# Questions on a nanobody and an HMA domain

Target, an HMA domain-containing protein from Leisingera sp. ANG-M7: MSIVGWRPGVRTIDLINKVKDLKSCRLGVAKREVDLLLASGDFQIGFEIDADDWEEVVRELNSIGVDVEISEGN
Binder, the starting nanobody: QVQLVESGGGSVQAGGSLRLSCAASGQTSILSNMGWFRQAPGKEREGVAALNSDLHAKYYADSVKGRFTVSLDNAKNTVYLQMNSLKPEDTALYYCAASSNIFSFLRREESYDYWGQGTQVTVSA

Residues are numbered sequentially along each chain, not by an antibody scheme. Everything said here about structure or binding comes from computer prediction; nothing has been measured.

The nanobody sits on a target surface made of a helix and a neighbouring strand. The helix offers Trp54, Glu55, Val58, Arg59 and Asn62, a mix of greasy and charged groups. The strand runs from Val68 to Glu72 and leads into a loop with Gly73 and Asn74. In the starting model, the binder's Lys58, in CDR2, pairs backbone to backbone with target Val68 and Ile70, and binder Tyr60, just beyond CDR2, does the same with Ile70. Binder Leu55 rests on Val58. From CDR3, binder Phe103 covers Glu55 and Arg59, Phe105 lies against Trp54, and Arg107 forms a salt bridge with Glu72.

Each step below is compared with the running best, which at first is the starting design.

1. What happens when four CDR2 residues change together: Asp54 to Glu, Leu55 to Pro, His56 to Tyr and Tyr59 to Phe? The set ranks higher and becomes the running best. Asp54 had offered only a backbone hydrogen bond to target Asn62; Glu54 forms a salt bridge with Arg59. Pro55 touches Glu55 and Arg59 as well as Val58. Tyr56 gives up His56's contacts with Arg7 and Val68 for a backbone hydrogen bond to Asn62, and Phe59 reaches Trp54 while keeping Ile70. Arg107 loses its salt bridge with Glu72. The broader cover of the helix probably outweighs that loss, but the four replacements cannot be separated.

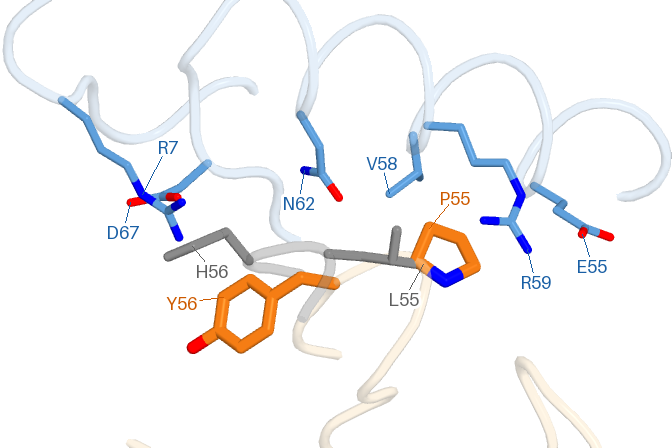
Leu55 to Pro and His56 to Tyr, with the old side chains gray, the new ones orange and target residues Arg7, Glu55, Val58, Arg59, Asn62 and Asp67 blue. The close-ups each come from a single predicted structure, whose polar contacts are dashed; the text follows the consensus of the predictions, so the two can differ.

2. How does the design respond to Glu54 to Trp, Pro55 to Gln and Phe59 to Tyr in CDR2, along with Phe105 to Asn in CDR3? It is predicted to bind far more weakly, and the running best stays. The old residues supplied the salt bridge with Arg59, the cover over Glu55, Val58 and Arg59, the contacts with Trp54 and Ile70, and a contact between Phe105 and Glu72. The model no longer places the binder reliably, so the new contacts cannot be read. One likely factor is that Trp54 on the binder carries no charge to answer Arg59.

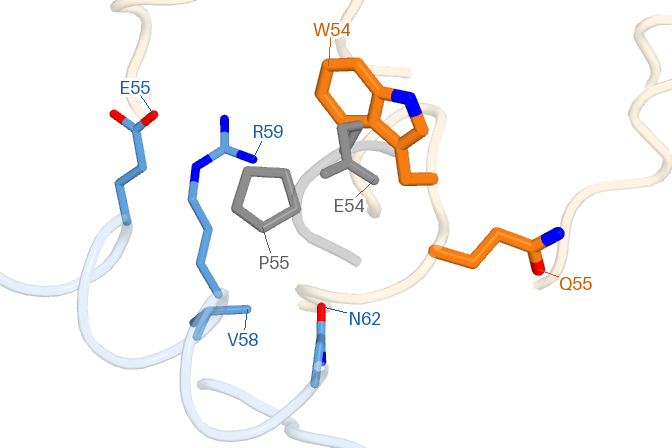
Pro55 to Gln and Glu54 to Trp, laid onto the earlier design's pose, near target residues Glu55, Val58, Arg59 and Asn62.

3. What do Asn33 to Ser, in CDR1, and Phe105 to Arg, in CDR3, do? The pair is predicted to strengthen binding and is carried forward. Residue 33 has no steady contact with the target in either form. Phe105 had rested on Glu72; Arg105 forms a salt bridge with it and also lies along Trp54, while the binder's Arg107 gains a contact with Asn74. A positive side chain beside a negative one is a plausible source of the gain, though a share from Ser33 cannot be excluded.

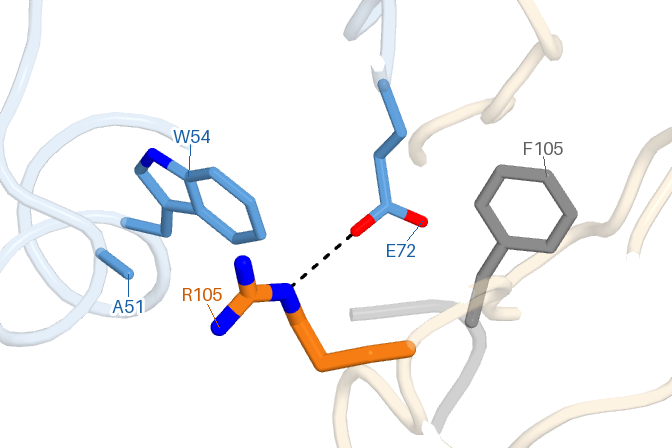
Phe105 to Arg, with target residues Ala51, Trp54 and Glu72.

4. Can Phe59 become Ser while Leu106, in CDR3, becomes Tyr? The modelled interface deteriorates, and the running best stays. Phe59 had covered Trp54, Ile70 and Glu72; Ser59 keeps only Ile70. Tyr106 retains Leu106's backbone hydrogen bond and its contact with Glu72. Nearby, Tyr60 loses its backbone pairing with Ile70 and Glu72, and Arg105 comes off Trp54. Serine is probably too small and polar to replace the phenyl ring, although Tyr106 may share the blame.

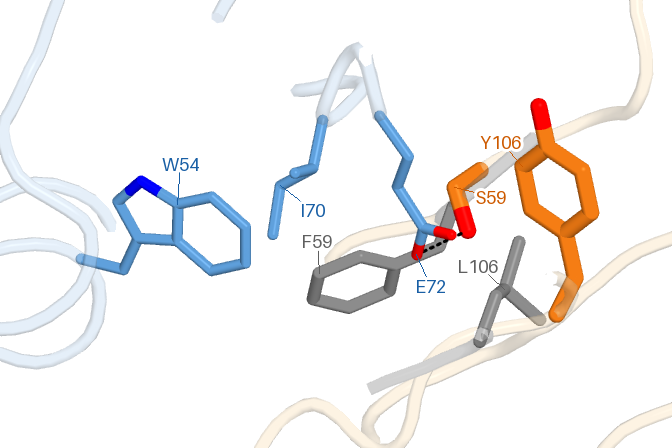
Phe59 to Ser and Leu106 to Tyr, with target residues Trp54, Ile70 and Glu72.

5. Would aromatic rings serve at two sites, with Pro55 to Phe and Leu106 to Phe? The pair ranks far lower and is dropped. Pro55 had touched Glu55, Val58 and Arg59, and Leu106 had held Glu72 through its backbone and side chain. No trustworthy placement emerges for the new version, so neither Phe can be assigned contacts. The added bulk may be hard to fit against the helix, but the model does not show which site matters more.

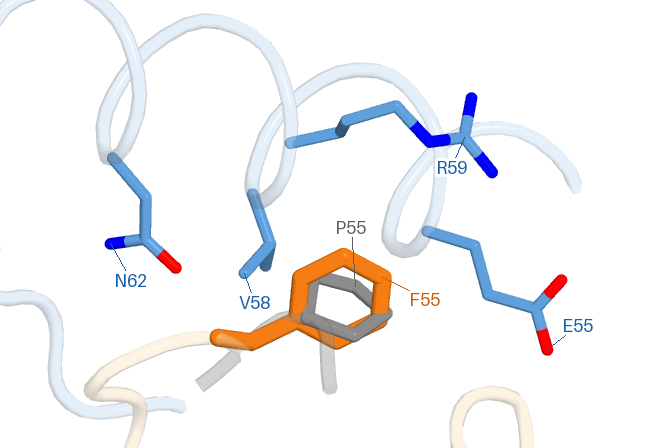
Pro55 to Phe, with target residues Glu55, Val58, Arg59 and Asn62.

6. What if Pro55 becomes Trp and Arg105 becomes Lys? Affinity is expected to fall sharply, so the running best remains. The position of the binder is again uncertain. At stake were Pro55's cover of the helix and Arg105's salt bridge with Glu72 and contact with Trp54. Lysine keeps the positive charge, so loss of charge at 105 does not explain the drop; the much larger side chain at 55 is a more likely cause, though still unproven.

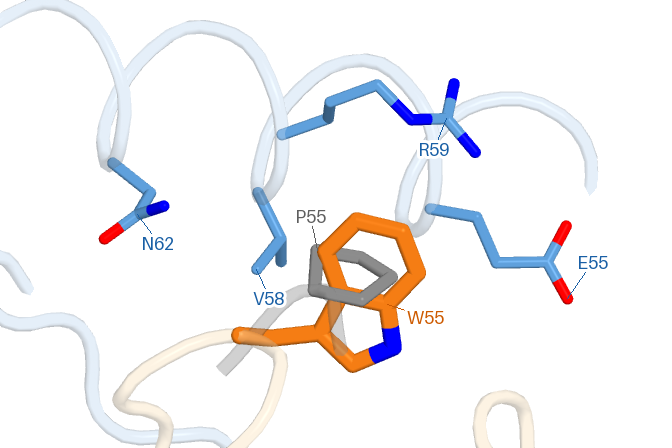
Pro55 to Trp, with target residues Glu55, Val58, Arg59 and Asn62.

7. How do four replacements fare together: Pro55 to Ile, Phe103 to Tyr, Arg105 to Asn and Leu106 to Met? Much worse: the set is predicted to weaken binding strongly and is not kept. Before it, Phe103 covered Trp54, Glu55 and Val58, while Arg105 and Leu106 both engaged Glu72. Afterwards the model gives no dependable arrangement. Asn105 cannot form the salt bridge that Arg105 made, which may contribute, but the blame cannot be divided among the four.

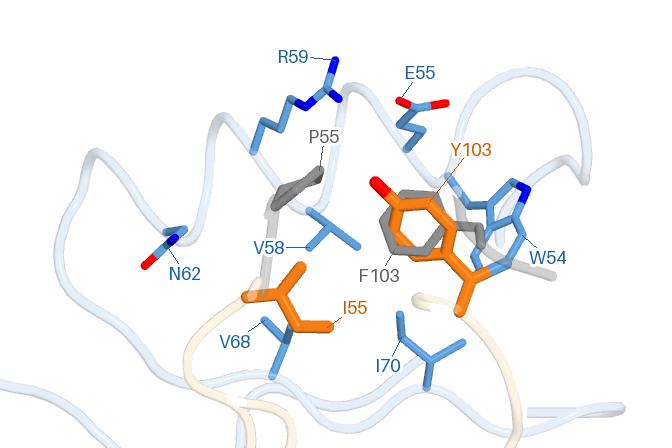
Phe103 to Tyr and Pro55 to Ile, with target residues Trp54, Glu55, Val58, Arg59, Asn62, Val68 and Ile70.

8. Can a new charge in CDR3 make up for one removed from CDR2, with Glu54 to Leu, Ile102 to Arg, Phe103 to Leu and Leu106 to Tyr? The combination ranks lower, and the running best stands. Leu54 has no steady contact where Glu54 had bridged to Arg59. Arg102 does gain a salt bridge with Glu55, which Ile102 had merely touched. Leu103 keeps only a backbone hydrogen bond to Trp54, and Tyr106 loses Leu106's backbone bond to Glu72. The new salt bridge apparently does not repay the combined losses.

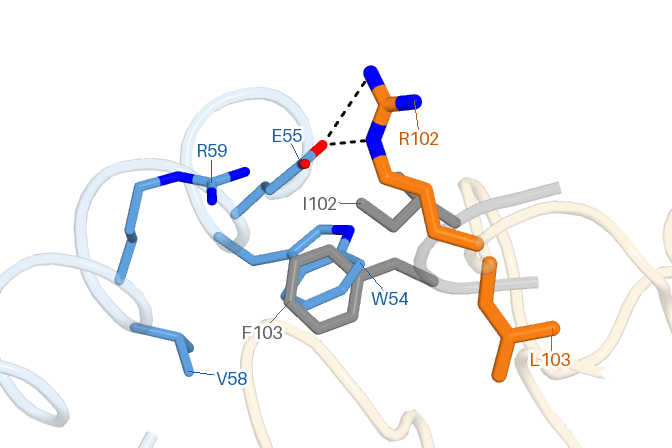
Phe103 to Leu and Ile102 to Arg, with target residues Trp54, Glu55, Val58 and Arg59.

9. What follows from Phe103 to Leu and Arg105 to Met? The modelled interface deteriorates, and the pair is set aside. Phe103 had spread over Trp54, Glu55 and Val58; Leu103 only grazes Trp54. Met105 makes slight contact with Trp54 and Glu72, without the salt bridge. Arg107 also leaves Asn74, while Pro55 gains Trp54. Losing an aromatic ring and a positive charge together plausibly explains the result.

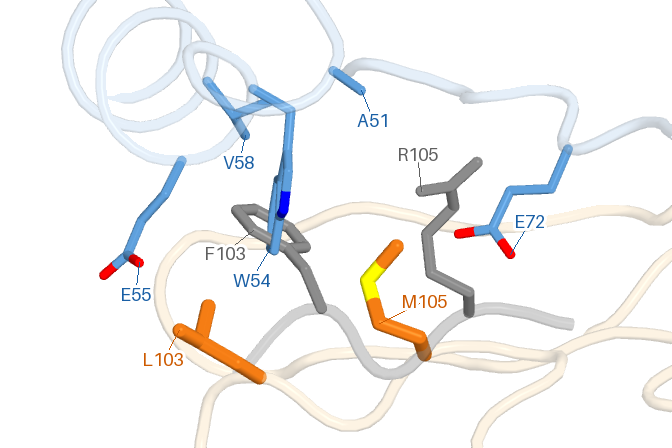
Arg105 to Met and Phe103 to Leu, with target residues Ala51, Trp54, Glu55, Val58 and Glu72.

10. How does the design take Ser32 to Asn, Tyr56 to His, Phe59 to Tyr and Leu106 to Phe? It ranks far lower, and the running best stays. Residue 32 has no steady contact either way, and His56 keeps the backbone hydrogen bond to Asn62. Tyr59 holds only Glu72, having lost Trp54 and Ile70. Phe106 moves onto those two residues but gives up the backbone bond to Glu72, and Tyr60 loses its strand pairing. Arg107 regains a salt bridge with Glu72. The disturbed strand contacts are the likeliest reason, with no single replacement isolated.

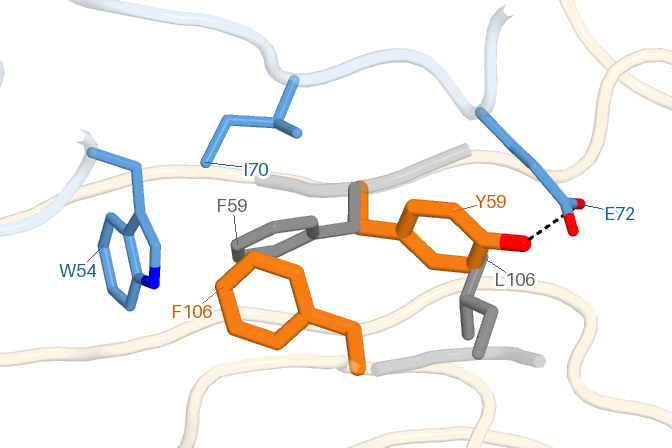
Phe59 to Tyr and Leu106 to Phe, with target residues Trp54, Ile70 and Glu72.

11. What if Pro55 becomes Leu, Tyr56 His, Phe59 Tyr and Arg105 Phe? Affinity is expected to drop greatly, and none of the four is kept. Leu55 touches only Val58, His56 returns to Arg7 and Val68, and Tyr59 trades Trp54 for Ser71. Phe105 still lies on Trp54 but loses its hold on Glu72. Glu54 no longer bridges to Arg59. Two salt bridges vanish at once, a reasonable partial explanation.

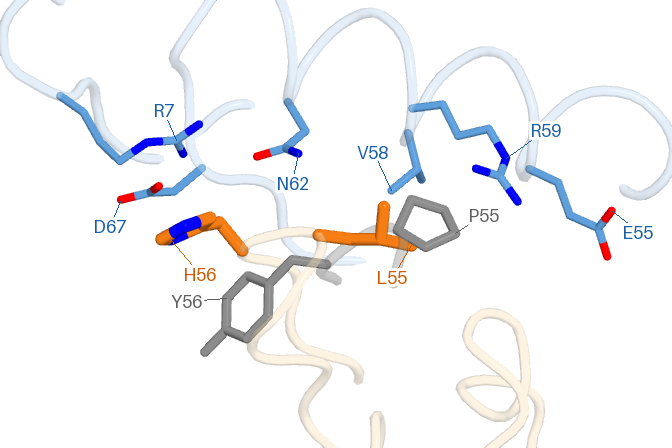
Tyr56 to His and Pro55 to Leu, with target residues Arg7, Glu55, Val58, Arg59, Asn62 and Asp67.

12. Does another positive charge help, when Leu106 becomes Arg and Phe103 becomes Leu? The pair is predicted to weaken binding, so the running best holds. Leu103 has little more than a glancing touch on Trp54. Arg106 scarcely meets Glu72, and Arg105 loses both its salt bridge with Glu72 and its contact with Trp54. Arg107 takes up a salt bridge with Glu72 instead. Three neighbouring arginines may be competing for one glutamate, while the lost ring at 103 could also count.

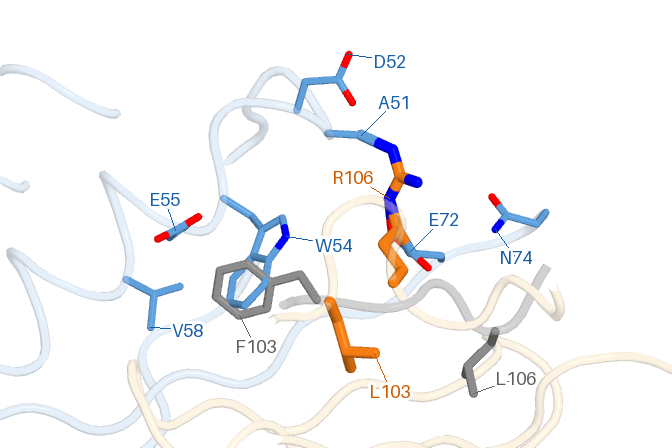
Phe103 to Leu and Leu106 to Arg, with target residues Ala51, Asp52, Trp54, Glu55, Val58, Glu72 and Asn74.

13. Are smaller or non-aromatic side chains accepted in CDR2, with Pro55 to Thr and Phe59 to Leu? The result ranks far lower and is discarded. Pro55 had covered Glu55, Val58 and Arg59, and Phe59 had covered Trp54, Ile70 and Glu72. The altered binder has no reliably modelled position. Leu59 is greasy but lacks a ring, which may matter beside Trp54; the effect of Thr55 cannot be told apart from it.

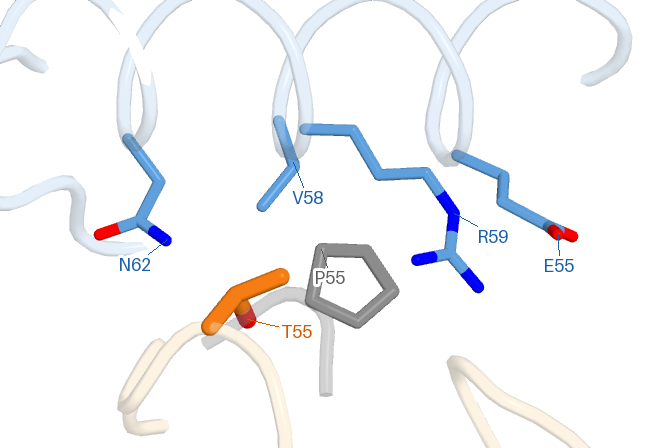
Pro55 to Thr, with target residues Glu55, Val58, Arg59 and Asn62.

14. Can residues away from the target matter, as when Met34, in CDR1, becomes Leu and Tyr112, in CDR3, becomes Trp? The pair is expected to enhance affinity and enters the running best. Neither position has a steady target contact before or after, and no other contact change is seen. The contacts therefore do not explain the gain.

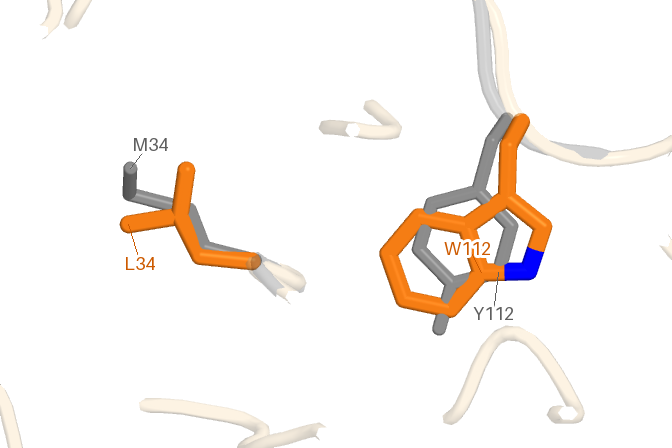
Met34 to Leu and Tyr112 to Trp, with no target residue close enough to be drawn.

15. What do Pro55 to Ile and Arg107 to Gly do? The modelled interface deteriorates badly, and the running best is unchanged. Ile55 makes only faint contact with Val58 and Asn62, and Glu54 loses its salt bridge with Arg59. Arg107's side chain had bonded to the backbone of Gly73; Gly107 has no side chain to do so, though its own backbone bonds to Glu72. Tyr56 gains Arg7, Asn62 and Asp67, evidently without compensating.

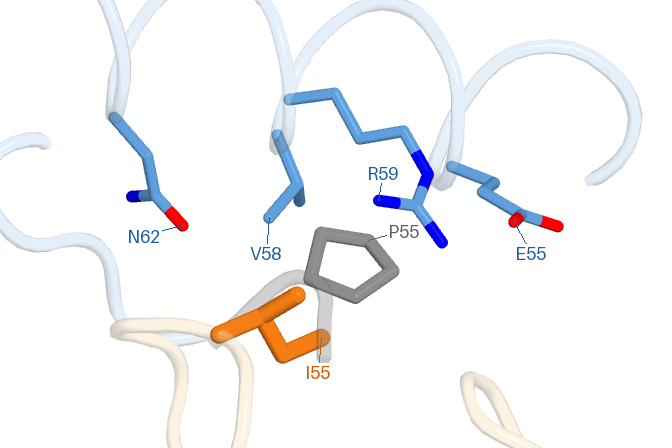
Pro55 to Ile, with target residues Glu55, Val58, Arg59 and Asn62.

16. And if Pro55 becomes Tyr while Phe103 becomes Leu? Binding is predicted to weaken greatly, and the pair is rejected. Pro55 and Phe103 had both covered Glu55 and Val58, with Arg59 and Trp54 at the edges. Neither new residue can be placed with confidence. Tyr55 is larger and Leu103 has no ring, so either could upset this shared patch.

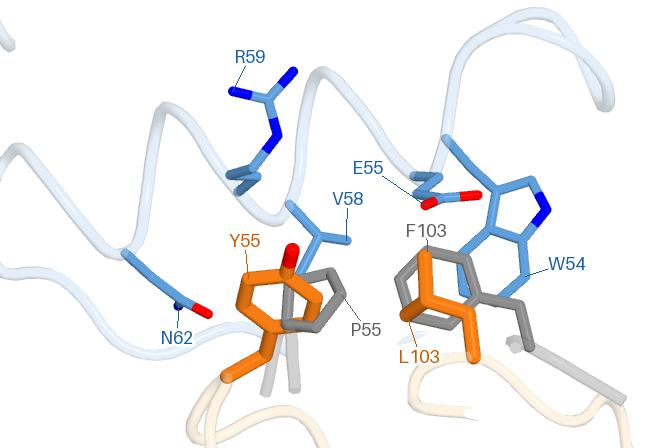
Pro55 to Tyr and Phe103 to Leu, with target residues Trp54, Glu55, Val58, Arg59 and Asn62.

17. Can two side chains shrink, with Tyr56 to Thr and Ile102 to Gly? The pair ranks higher and is carried forward. Thr56 keeps the hydrogen bond to Asn62, since the backbone makes it. Gly102 gives up Ile102's contact with Glu55, while Asp62 gains one with Gly73. The larger side chains seem dispensable here, but the contacts leave the size of the gain largely unexplained.

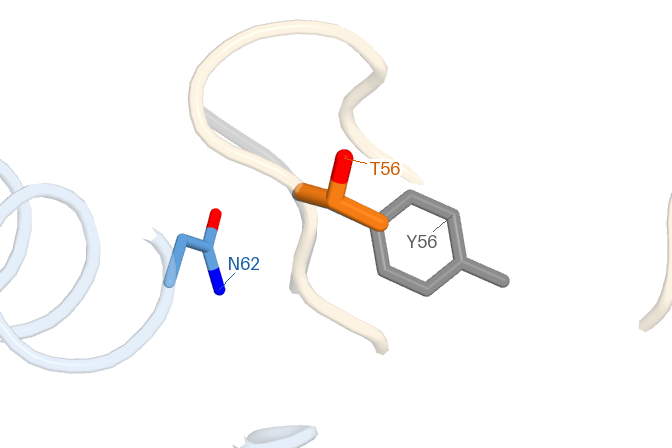
Tyr56 to Thr, with target residue Asn62.

The last running best is the overall best, and it ranks far above the starting design.

Final binder: QVQLVESGGGSVQAGGSLRLSCAASGQTSILSSLGWFRQAPGKEREGVAALNSEPTAKFYADSVKGRFTVSLDNAKNTVYLQMNSLKPEDTALYYCAASSNGFSRLRREESWDYWGQGTQVTVSA

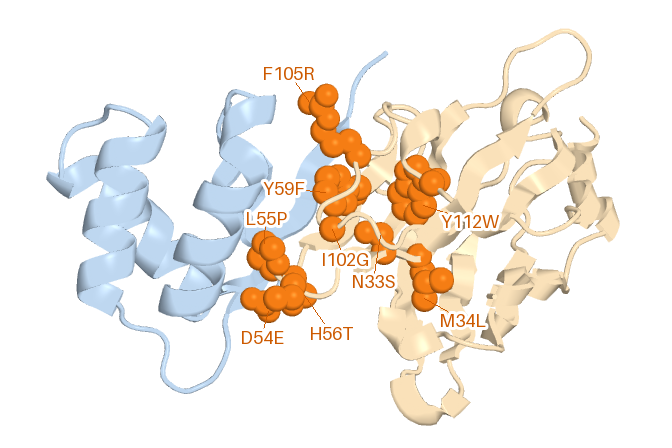
The whole final complex, with the target pale blue, the binder pale orange and the side chains that differ from the start shown as orange spheres.

What does this target want from a binder? The predictions favor a compact CDR2 against the helix. Pro55 covers Glu55, Val58 and Arg59, and every step that replaces it ranks far lower, whether the newcomer is polar, greasy or aromatic. Each had company, so the pattern is strong but not proof. Position 54 favors Glu, whose negative charge meets Arg59; Trp and Leu both appear in losing sets. Position 56 works through its backbone, and Thr suffices.

Phe suits positions 59 and 103, where it lies across Trp54 and its neighbours. Ser, Leu and Tyr at 59, and Leu and Tyr at 103, occur only in sets that fall behind the running best, again never alone. Along the strand, the backbone pairing of Lys58 and Tyr60 is worth preserving.

Near Glu72, Arg105 is favored, and its final model also rests on Ala51 and Trp54. Leu106 contributes a backbone hydrogen bond to Glu72, and none of its replacements belongs to a winning set. Arg107 helps to hold Gly73. The predictions advise against crowding in a third arginine at 106, bulk at 55, or trading away Glu54 for a new charge at 102. Gains can also come from positions such as 34 and 112, which do not touch the target, for reasons the contacts do not reveal.